# Side-chain replacements in a nanobody designed against nucleoside diphosphate kinase

The target was the nucleoside diphosphate kinase of *Candidatus* Sneabacter namystus, from an enzyme family that transfers phosphate between nucleotides. The site combined a helical surface with neighbouring loops.

Target sequence: MQMEQTFSIIKPDGVKRNLIGKILSYFEDNGLKIVAIKICHVSEEQIRKLYIEHTEKAFFPEVLEFMKSAPVCMQILEGENSVLKNRSIMGDTDPKAAPKGTIRGDLASSIEANLVHGAATLADAQREISIFFPEWKNR

Starting nanobody (VHH) sequence: QVQLVESGGGLVQPGRSLRLSCAASGYSISDLAMAWYRQAPGKQRELVASIVSKSLINYADSVKGRFTISRDNGKNTVYLQMNSLKPEDTAVYYCNVIGSEYWGQGTQVTVSS

In silico complex, binder last:
Amino acid sequence: MQMEQTFSIIKPDGVKRNLIGKILSYFEDNGLKIVAIKICHVSEEQIRKLYIEHTEKAFFPEVLEFMKSAPVCMQILEGENSVLKNRSIMGDTDPKAAPKGTIRGDLASSIEANLVHGAATLADAQREISIFFPEWKNR
Amino acid sequence: QVQLVESGGGLVQPGRSLRLSCAASGYSISDLAMAWYRQAPGKQRELVASIVSKSLINYADSVKGRFTISRDNGKNTVYLQMNSLKPEDTAVYYCNVIGSEYWGQGTQVTVSS
């Protein structure tokens, strides 16, 4: 039986604010194992694939500019119910609505600079891992 | 997938107490951040109380000191104890796994003389 895996990004704002270590500690403190991790610039192609359902929306150019503005830290997280557990650790997208104890509730400054991305479903996690860790599924 | 069912609502007089339950099935919620929200007619949904990983607990100012969120891992259930109820507490109360699309159907609480 393979433990569930999910995909996570620490976004450019988190990297620029030197919050990588702090954010990673939320995952490990809550029972998620980091099984792959890298820091890199994401390509426009990767960003379009990640946000495929939003590419035609008026806000998408701002999303592109933001995600290209600095390197990101991306990770595969493993654990029981990891997709849902990761989402609960992140907190609500709006930091004002996100409870203390969550990444966004403790650390995020705005909806636009909300520090982290996490896959919404297991199917999304599998797809996103294939985009950013293409070598992973052969391990 | 997680299914959430709220219960325990009803019609009560001001000053009385109610205990809401949110029973989960499909997955364990013991390690998940959970919240109670409420929505009164014509108003936006508002956060009432949350219990986050490691038992960090938050309350809206309007309910602090009167409401208590708790969790029973053995029953896979989250509770909201509501004491000293006021007419302003009248709303549909919803349970939610924070950061997710998993919501209960809601339970009506009506506080009226």
């Amino acid at each position: 039986m393979q433990m569930e895996q999910t995909f996570s990004i620490i976004k450019p704002d988190g990297v620029k604010r030197n919050l990588i270590g702090k954010i990673l500690s939320y995952f490990e403190d809550n029972g998620l194992k980091i099984v792959a991790i890298k820091i890199c610039h994401v390509s426009e192609e990767q960003i379009r694939k990640l946000y495929i359902e939003h590419t035609e929306k008026a806000f998408f150019p701002e999303v592109l500019e933001f995600m290209k503005s600095a390197p990101v830290c991306m990770q595969i997280l493993e654990g029981e119910n990891s997709v849902l557990k990761n989402r609960s650790i992140m907190g609500d997208t709006d930091p004002k609505a996100a409870p203390k104890g969550t990444i966004r509730g403790d650390l995020a400054s705005s909806i636009e600079a909300n520090l982290v991305h996490g896959a919404a479903t297991l199917a999304d996690a599998q797809r996103e891992i294939s985009i950013f860790f293409p070598e992973w599924k052969n391990r | 997938q997680v299914q959430l069912v709220e219960s325990g609502g009803g019609l009560v007089q001001p000053g009385r107490s109610l205990r809401l339950s949110c029973a989960a099935s499909g997955y364990s919620i013991s390690d998940l951040a959970m919240a109670w929200y409420r929505q009164a007619p014509g108003k936006q949904r508002e956060l009432v109380a949350s219990i986050v990983s490691k038992s960090l607990i938050n309350y809206a100012d309007s309910v602090k000191g009167r409401f208590t969120i708790s969790r029973d891992n053995g029953k896979n259930t989250v509770y909201l104890q509501m004491n000293s109820l006021k007419p302003e507490d009248t709303a549909v109360y919803y349970c939610n796994v924070i950061g997710s699309e998993y919501w209960g159907q809601g339970t009506q609480v009506t506080v009226s003389s």

All structures and binding effects described here were computed, and none was measured. Residues were numbered sequentially along each chain, without an antibody numbering scheme.

On the target, Asn30, Leu84, Lys85, Arg87 and Ser88 lay in helices, while Asn81, Gly91, Asp92 and Pro99 to Gly101 lay in loops. The binder met them with its three complementarity-determining regions (CDRs) and part of its framework. A script chose the replacements, and each mutant was compared with the incumbent, the best design up to that point.

## Tyr27Phe and Val52Thr

Tyr27Phe and Val52Thr were expected to weaken the complex, and the starting design remained the incumbent. Tyr27 in CDR1 had rested against target Asn81, and Val52 in CDR2 against target Pro99 and Gly101. The mutant could not be placed reliably. Threonine may have brought an unwelcome hydroxyl to a nonpolar contact, but its effect was inseparable from the loss of the tyrosine hydroxyl.

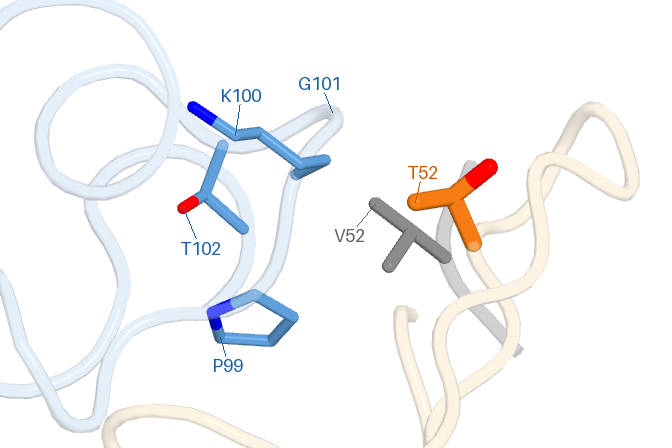
Val52Thr beside target Pro99 to Thr102, with the old side chain gray, the new one orange and target residues blue. These views use one predicted model apiece and draw its polar contacts as dashes; the text goes by what most predictions agree on, which may be fewer bonds.

## Tyr27Arg, Ser50Arg, Val52Ile and Tyr102Trp

With Tyr27Arg, Ser50Arg, Val52Ile and Tyr102Trp, the predicted association deteriorated, and none was kept. Ser50 in CDR2 had joined Val52 against target Pro99, while Tyr102 in CDR3 had lain on target Leu84. The mutant added bulk at these contacts and two positive charges overall, but no dependable structure emerged to show which change mattered.

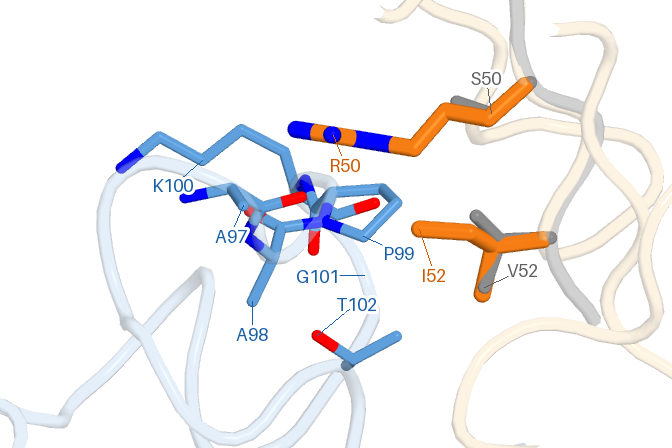
Val52Ile and Ser50Arg, laid onto the earlier design's pose, near target Ala97 to Thr102.

## Tyr27Ser, Asp31Trp, Val52Leu and Asn58Gly

According to the model, Tyr27Ser, Asp31Trp, Val52Leu and Asn58Gly likely diminished binding, so the incumbent stood. Asp31 in CDR1 had formed a salt bridge with target Lys85, and Asn58 in CDR2 a hydrogen bond to the backbone of target Lys100. Tryptophan carries no charge and glycine no side chain, so both interactions were plausibly forfeited, although the mutant's position was uncertain.

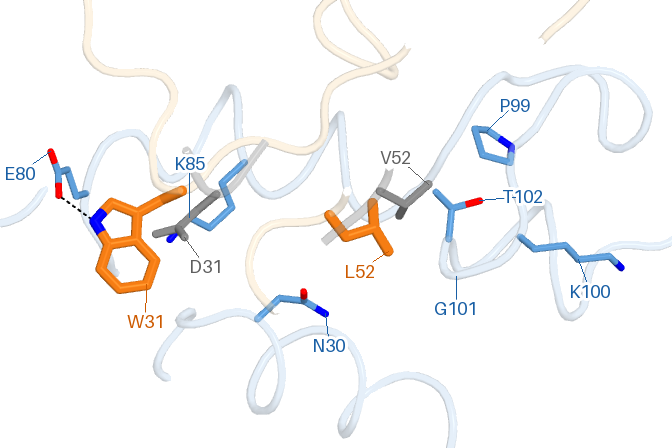
Val52Leu and Asp31Trp with target Asn30, Glu80, Lys85 and Pro99 to Thr102.

## Val52Ile and Ile98Val

Val52Ile and Ile98Val were expected to strengthen the complex, and both were carried forward. Ile52 still covered target Pro99 and Gly101, while the shorter Val98 in CDR3 kept target Pro99 but left Gly91. In the framework, Tyr37 gained a hydrogen bond to the backbone of target Ala97, and Leu47 met target Pro99, although Ala33 in CDR1 drew back from target Ser88. The pair may have let the framework settle closer to the loop.

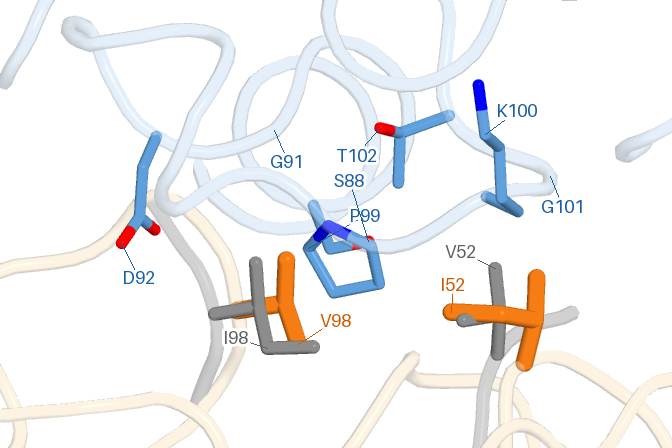
Ile98Val and Val52Ile with target Ser88, Gly91, Asp92 and Pro99 to Thr102.

## Tyr27Leu, Ala33Pro, Ser53Asn and Ser100Thr

With Tyr27Leu, Ala33Pro, Ser53Asn and Ser100Thr, the modelled association improved, giving a new incumbent. Leu27 lay against target Leu84, where tyrosine had faced Asn81, and Pro33 restored packing against target Ser88. In CDR3, Thr100 engaged target Leu84 and Arg87, where serine had only grazed Leu84. Asn53 in CDR2 just reached target Asn30, with which Ser53 no longer had steady contact.

Elsewhere, Val98 gained a backbone hydrogen bond to target Ser88 and Glu101 a salt bridge with target Arg87, while Val97 left target Leu84 and Gly99 lost its backbone bond to target Arg87. Better coverage of the helix was a plausible explanation, though no single replacement could be credited.

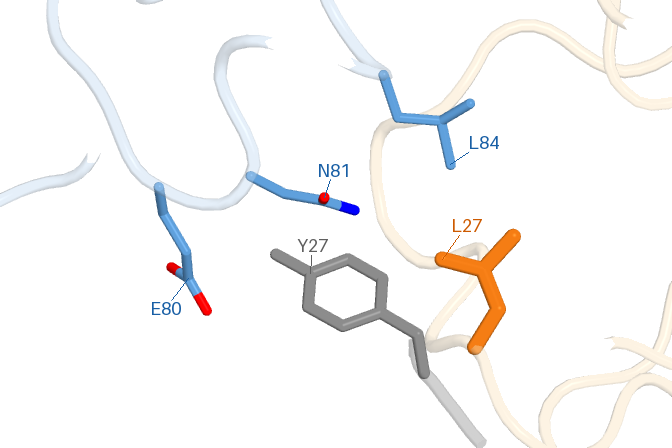
Tyr27Leu beside target Glu80, Asn81 and Leu84.

## Asp31Thr and Leu56Asn

The model indicated that Asp31Thr and Leu56Asn likely enhanced binding, and both were retained. Asp31 by then only brushed target Lys85, whereas Thr31 hydrogen-bonded to it. Asn56 in CDR2, like the leucine, had little contact with target Lys100 and Gly101. Asn53 gained a hydrogen bond to target Asn30, and Tyr37 lost one to target Asp92. A well-placed hydroxyl may have served better than a poorly placed charge.

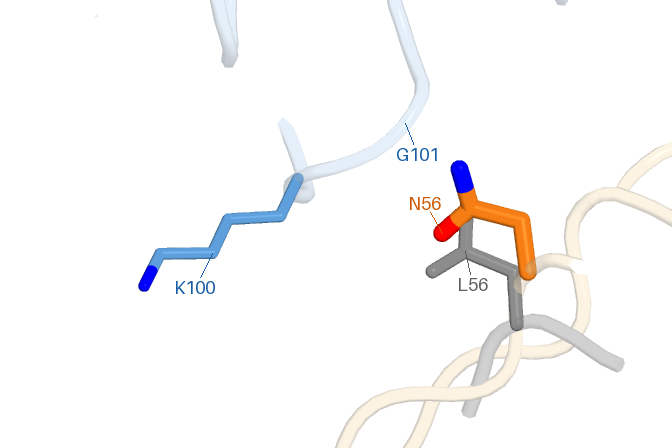
Leu56Asn beside target Lys100 and Gly101.

## Thr31Gln, Ser50Asn, Val97Ser and Gly99His

Thr31Gln, Ser50Asn, Val97Ser and Gly99His were expected to weaken the complex greatly and were discarded. Thr31 had bonded to target Lys85 and Ser50 had adjoined target Pro99. In CDR3, Val97 had skimmed target Ser88, and Gly99 target Arg87, Gly91 and Asp92. A histidine ring may have needed more room than glycine left, but no trustworthy arrangement was obtained to confirm this.

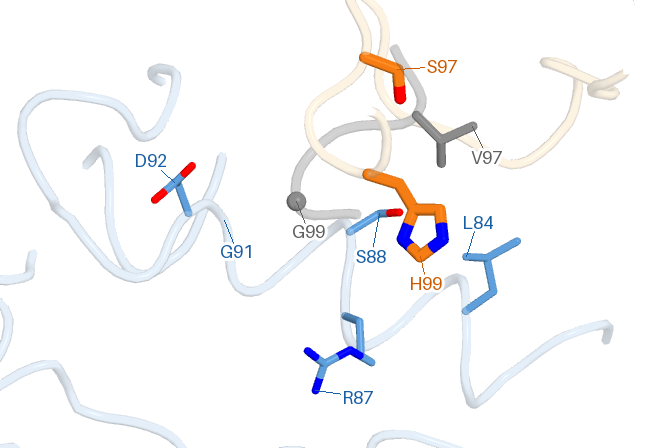
Gly99His and Val97Ser with target Leu84, Arg87, Ser88, Gly91 and Asp92.

## Ser28Val, Thr31Val, Val97Asn and Thr100Val

With Ser28Val, Thr31Val, Val97Asn and Thr100Val, the predicted association deteriorated sharply, leaving the incumbent in place. Ser28 in CDR1 had made no lasting contact. Valine preserved the shape of both threonines but removed their hydroxyls, beside target Lys85 and Leu84 respectively, while asparagine made binder position 97 polar. The mutant's binding geometry was unresolved, as was the cause.

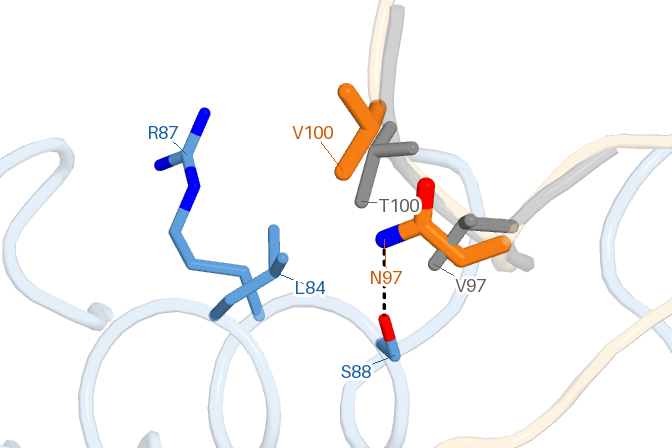
Thr100Val and Val97Asn with target Leu84, Arg87 and Ser88.

## Thr31Val, Asn58Pro, Thr100Ile and Tyr102Trp

In the model, Thr31Val, Asn58Pro, Thr100Ile and Tyr102Trp likely diminished binding by a wide margin, and none was adopted. Val31 lay against target Glu80 and Lys85, with a backbone hydrogen bond to the latter. Pro58 touched target Lys100 but could not donate the hydrogen bond that asparagine had. Ile100 and Trp102 stayed on target Leu84, and Glu101 lost its salt bridge with target Arg87. Extra nonpolar surface apparently did not compensate for the polar groups removed.

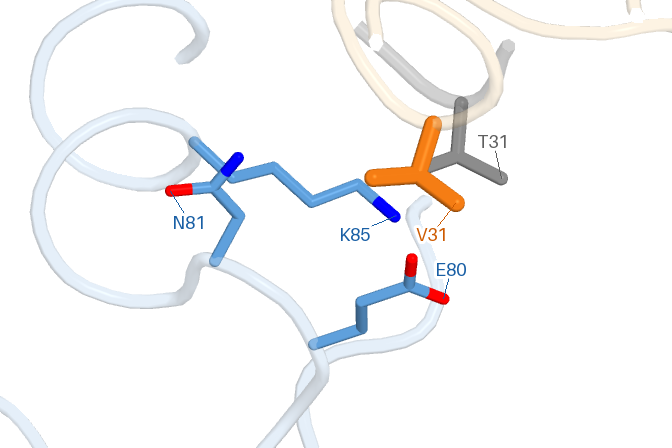
Thr31Val beside target Glu80, Asn81 and Lys85.

## Ile52Trp, Val97Gln, Gly99Asn and Glu101Ser

Ile52Trp, Val97Gln, Gly99Asn and Glu101Ser were expected to weaken the complex severely, and the incumbent was kept. Ile52 had sat against target Gly101, where the loop backbone may have offered little room for an indole. Binder positions 97 and 99 also grew, and serine removed the charge paired with target Arg87. Without a credible model of the complex, crowding remained a conjecture.

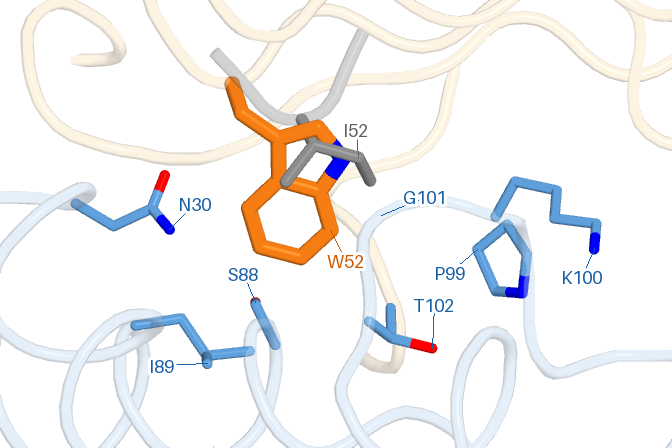
Ile52Trp among target Asn30, Ser88, Ile89 and Pro99 to Thr102.

## Gly99Ala

With Gly99Ala, the computed association improved, and this mutant became the incumbent. Glycine had made only glancing contact with target Arg87, Gly91 and Asp92, whereas alanine fitted against the latter two. Because the replacement came alone, the gain could be assigned to it. The methyl group probably filled a small gap and may also have restrained the CDR3 backbone.

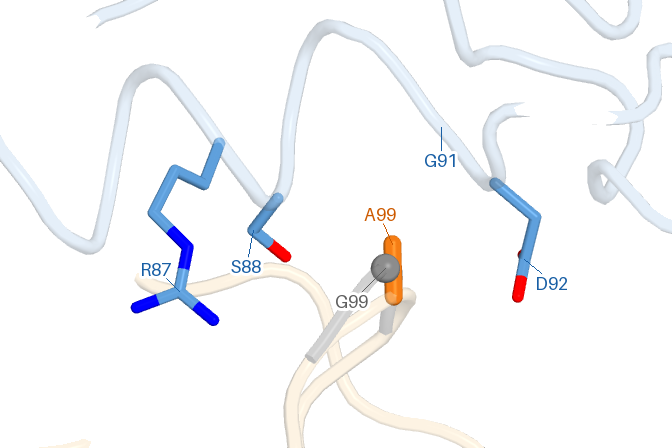
Gly99Ala beside target Arg87, Ser88, Gly91 and Asp92.

## Leu32Ile and Ala99Asp

By the model's estimate, Leu32Ile and Ala99Asp likely diminished binding greatly, and both were rejected. Leu32 in CDR1 had leaned on target Lys85, and Ala99 on target Gly91 and Asp92. No convincing placement was found for the mutant. A carboxylate beside target Asp92 would invite repulsion and be costly to bury, although the altered branching of Ile32 could also have contributed.

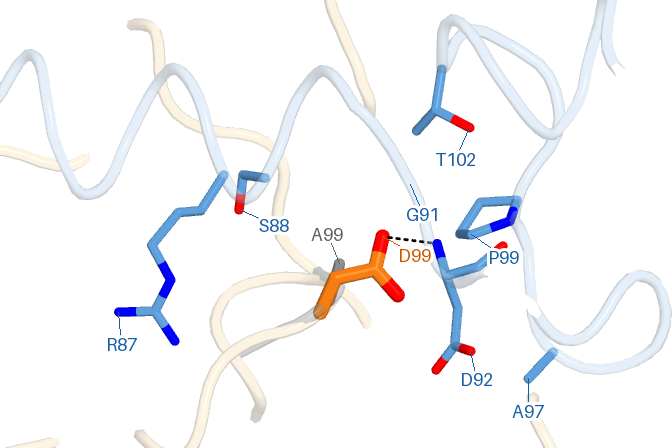
Ala99Asp among target residues including Arg87, Gly91, Asp92 and Pro99.

## Ser50Asp and Val98Leu

Ser50Asp and Val98Leu were expected to weaken the complex and were not retained. Asp50, like serine, scarcely reached target Pro99 and Lys100, and formed no salt bridge. Leu98 kept the backbone bond to target Ser88 and the contact with target Pro99. Thr100 gained contact with target Ser88, but Ala99 lost its packing against target Asp92. Leucine may have nudged CDR3, or the unpaired charge may have been unfavourable.

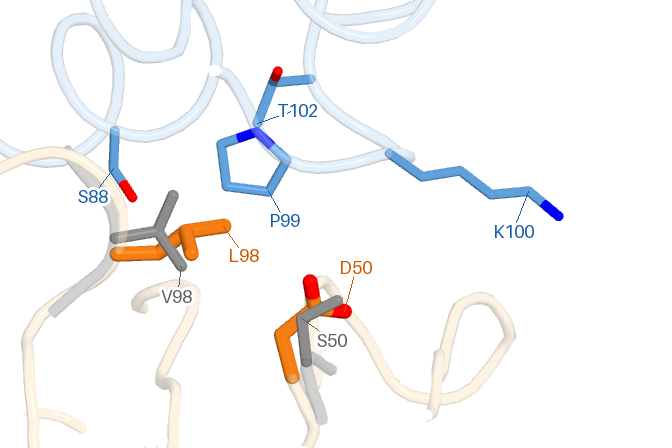
Val98Leu and Ser50Asp with target Ser88, Pro99, Lys100 and Thr102.

## Leu27Thr and Ser50Arg

With Leu27Thr and Ser50Arg, the predicted association deteriorated, and the incumbent stood. Thr27 exchanged packing against target Leu84 for a hydrogen bond to target Asn81, while Ser28 bonded to target Glu80 and Asn81. Arg50 lay along target Pro99 and bonded to the backbone of target Lys100, but Leu47 and Asn58 lost those same respective interactions. Arginine thus appeared to displace existing contacts, and the new CDR1 bonds may not have repaid the lost hydrophobic contact.

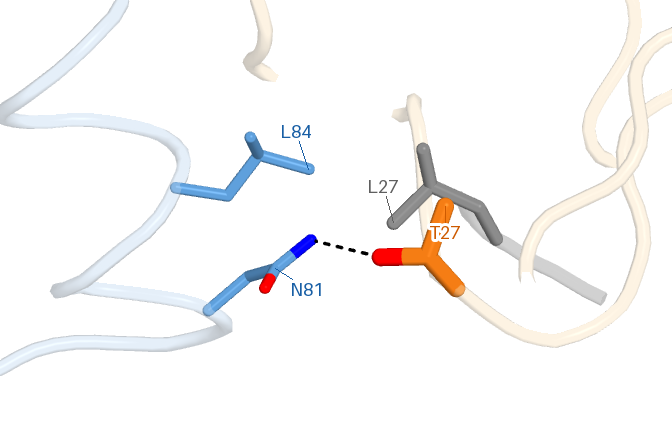
Leu27Thr beside target Asn81 and Leu84.

## Leu32Met and Asn53Thr

The model suggested that Leu32Met and Asn53Thr likely diminished binding, so neither was kept. Met32 reached target Leu84 as well as Lys85, which leucine had already touched. The shorter Thr53 only grazed target Asp29 and Asn30, giving up the hydrogen bond to Asn30. That loss may have outweighed the added packing.

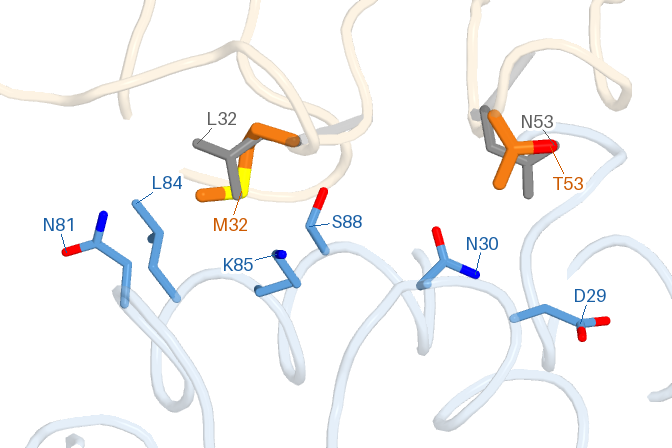
Leu32Met and Asn53Thr with target residues including Asp29, Asn30, Leu84 and Lys85.

## Thr31Leu and Asn53Met

Thr31Leu and Asn53Met were expected to weaken the complex greatly and were set aside. Leu31 hardly met target Glu80 and Lys85, and Met53 rested on target Asn30. The hydrogen bonds to target Lys85 and Asn30 were both gone, suggesting that these polar residues were poorly served by larger hydrophobic partners.

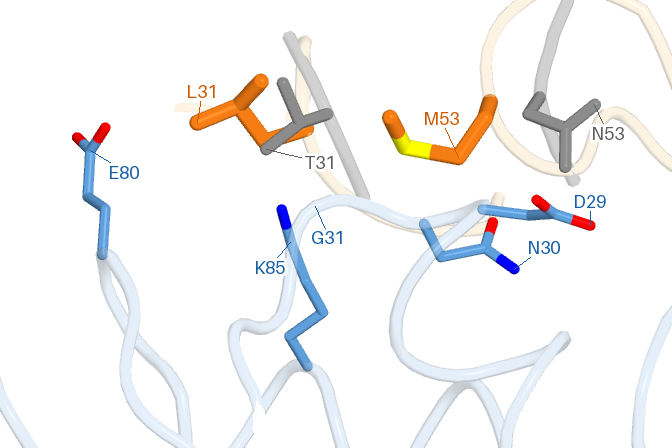
Asn53Met and Thr31Leu with target Asp29, Asn30, Gly31, Glu80 and Lys85.

## Val98Ile and Thr100Ser

With Val98Ile and Thr100Ser, the modelled association improved, and both returns to the starting residues were accepted. Ile98 preserved the backbone bond to target Ser88 and the packing against target Pro99. Ser100 withdrew to the edge of target Leu84, which Val97 now engaged again, while Glu101 lost its salt bridge with target Arg87. The bridge therefore seemed dispensable. CDR3 may have repacked more comfortably, although the contacts did not clearly explain the gain.

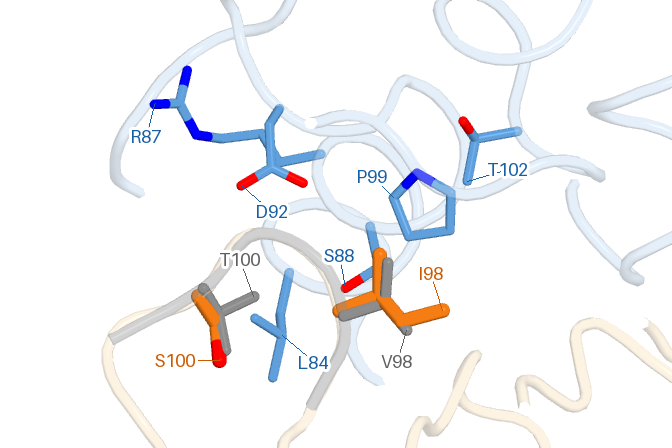
Val98Ile and Thr100Ser with target residues including Leu84, Arg87, Ser88 and Pro99.

## The resulting design

This last mutant was the best overall, with a confidently modelled interface and predicted binding far better than at the start. It carried Tyr27Leu, Asp31Thr, Ala33Pro, Val52Ile, Ser53Asn, Leu56Asn and Gly99Ala.

Final sequence: QVQLVESGGGLVQPGRSLRLSCAASGLSISTLPMAWYRQAPGKQRELVASIINKSNINYADSVKGRFTISRDNGKNTVYLQMNSLKPEDTAVYYCNVIASEYWGQGTQVTVSS

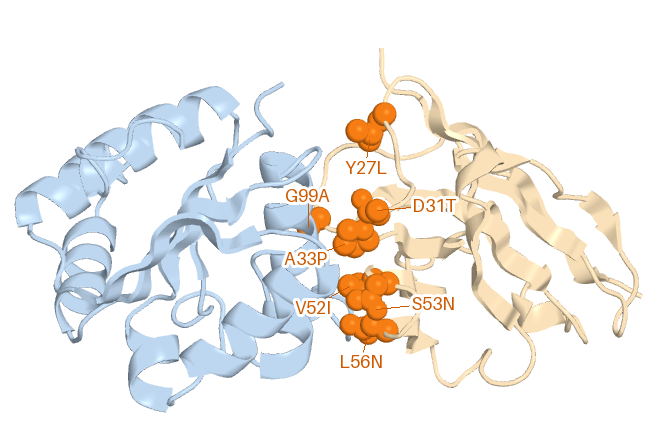
The whole final complex, with the target pale blue, the binder pale orange and side chains that differ from the start as orange spheres.

## What the predictions favoured

The predictions favoured nonpolar packing around two target residues. Target Leu84 was covered by binder Leu27, Leu32, Val97 and Tyr102, and target Pro99 by binder Leu47 and Ile98, the latter also making a backbone bond to target Ser88. Modestly sized side chains completed the fit: Pro33 on target Ser88 and Ile89, Ile52 on target Gly101, and Ala99 on target Gly91 and Asp92. Only the alanine's benefit was isolated.

Around these contacts, short, neutral hydrogen-bonding residues were preferred: Thr31 for target Lys85, Asn53 for target Asn30, and Asn56 and Asn58 for the backbone of target Gly101 and Lys100, respectively.

Evidence on what to avoid came from combined replacements and was less specific. On the binder, the predictions disfavoured hydrophobic residues at positions 31 and 53, larger or charged substitutes for Ser50, tryptophan at 52, loss of Asn58, polar residues at 97, and polar or charged side chains larger than alanine at 99.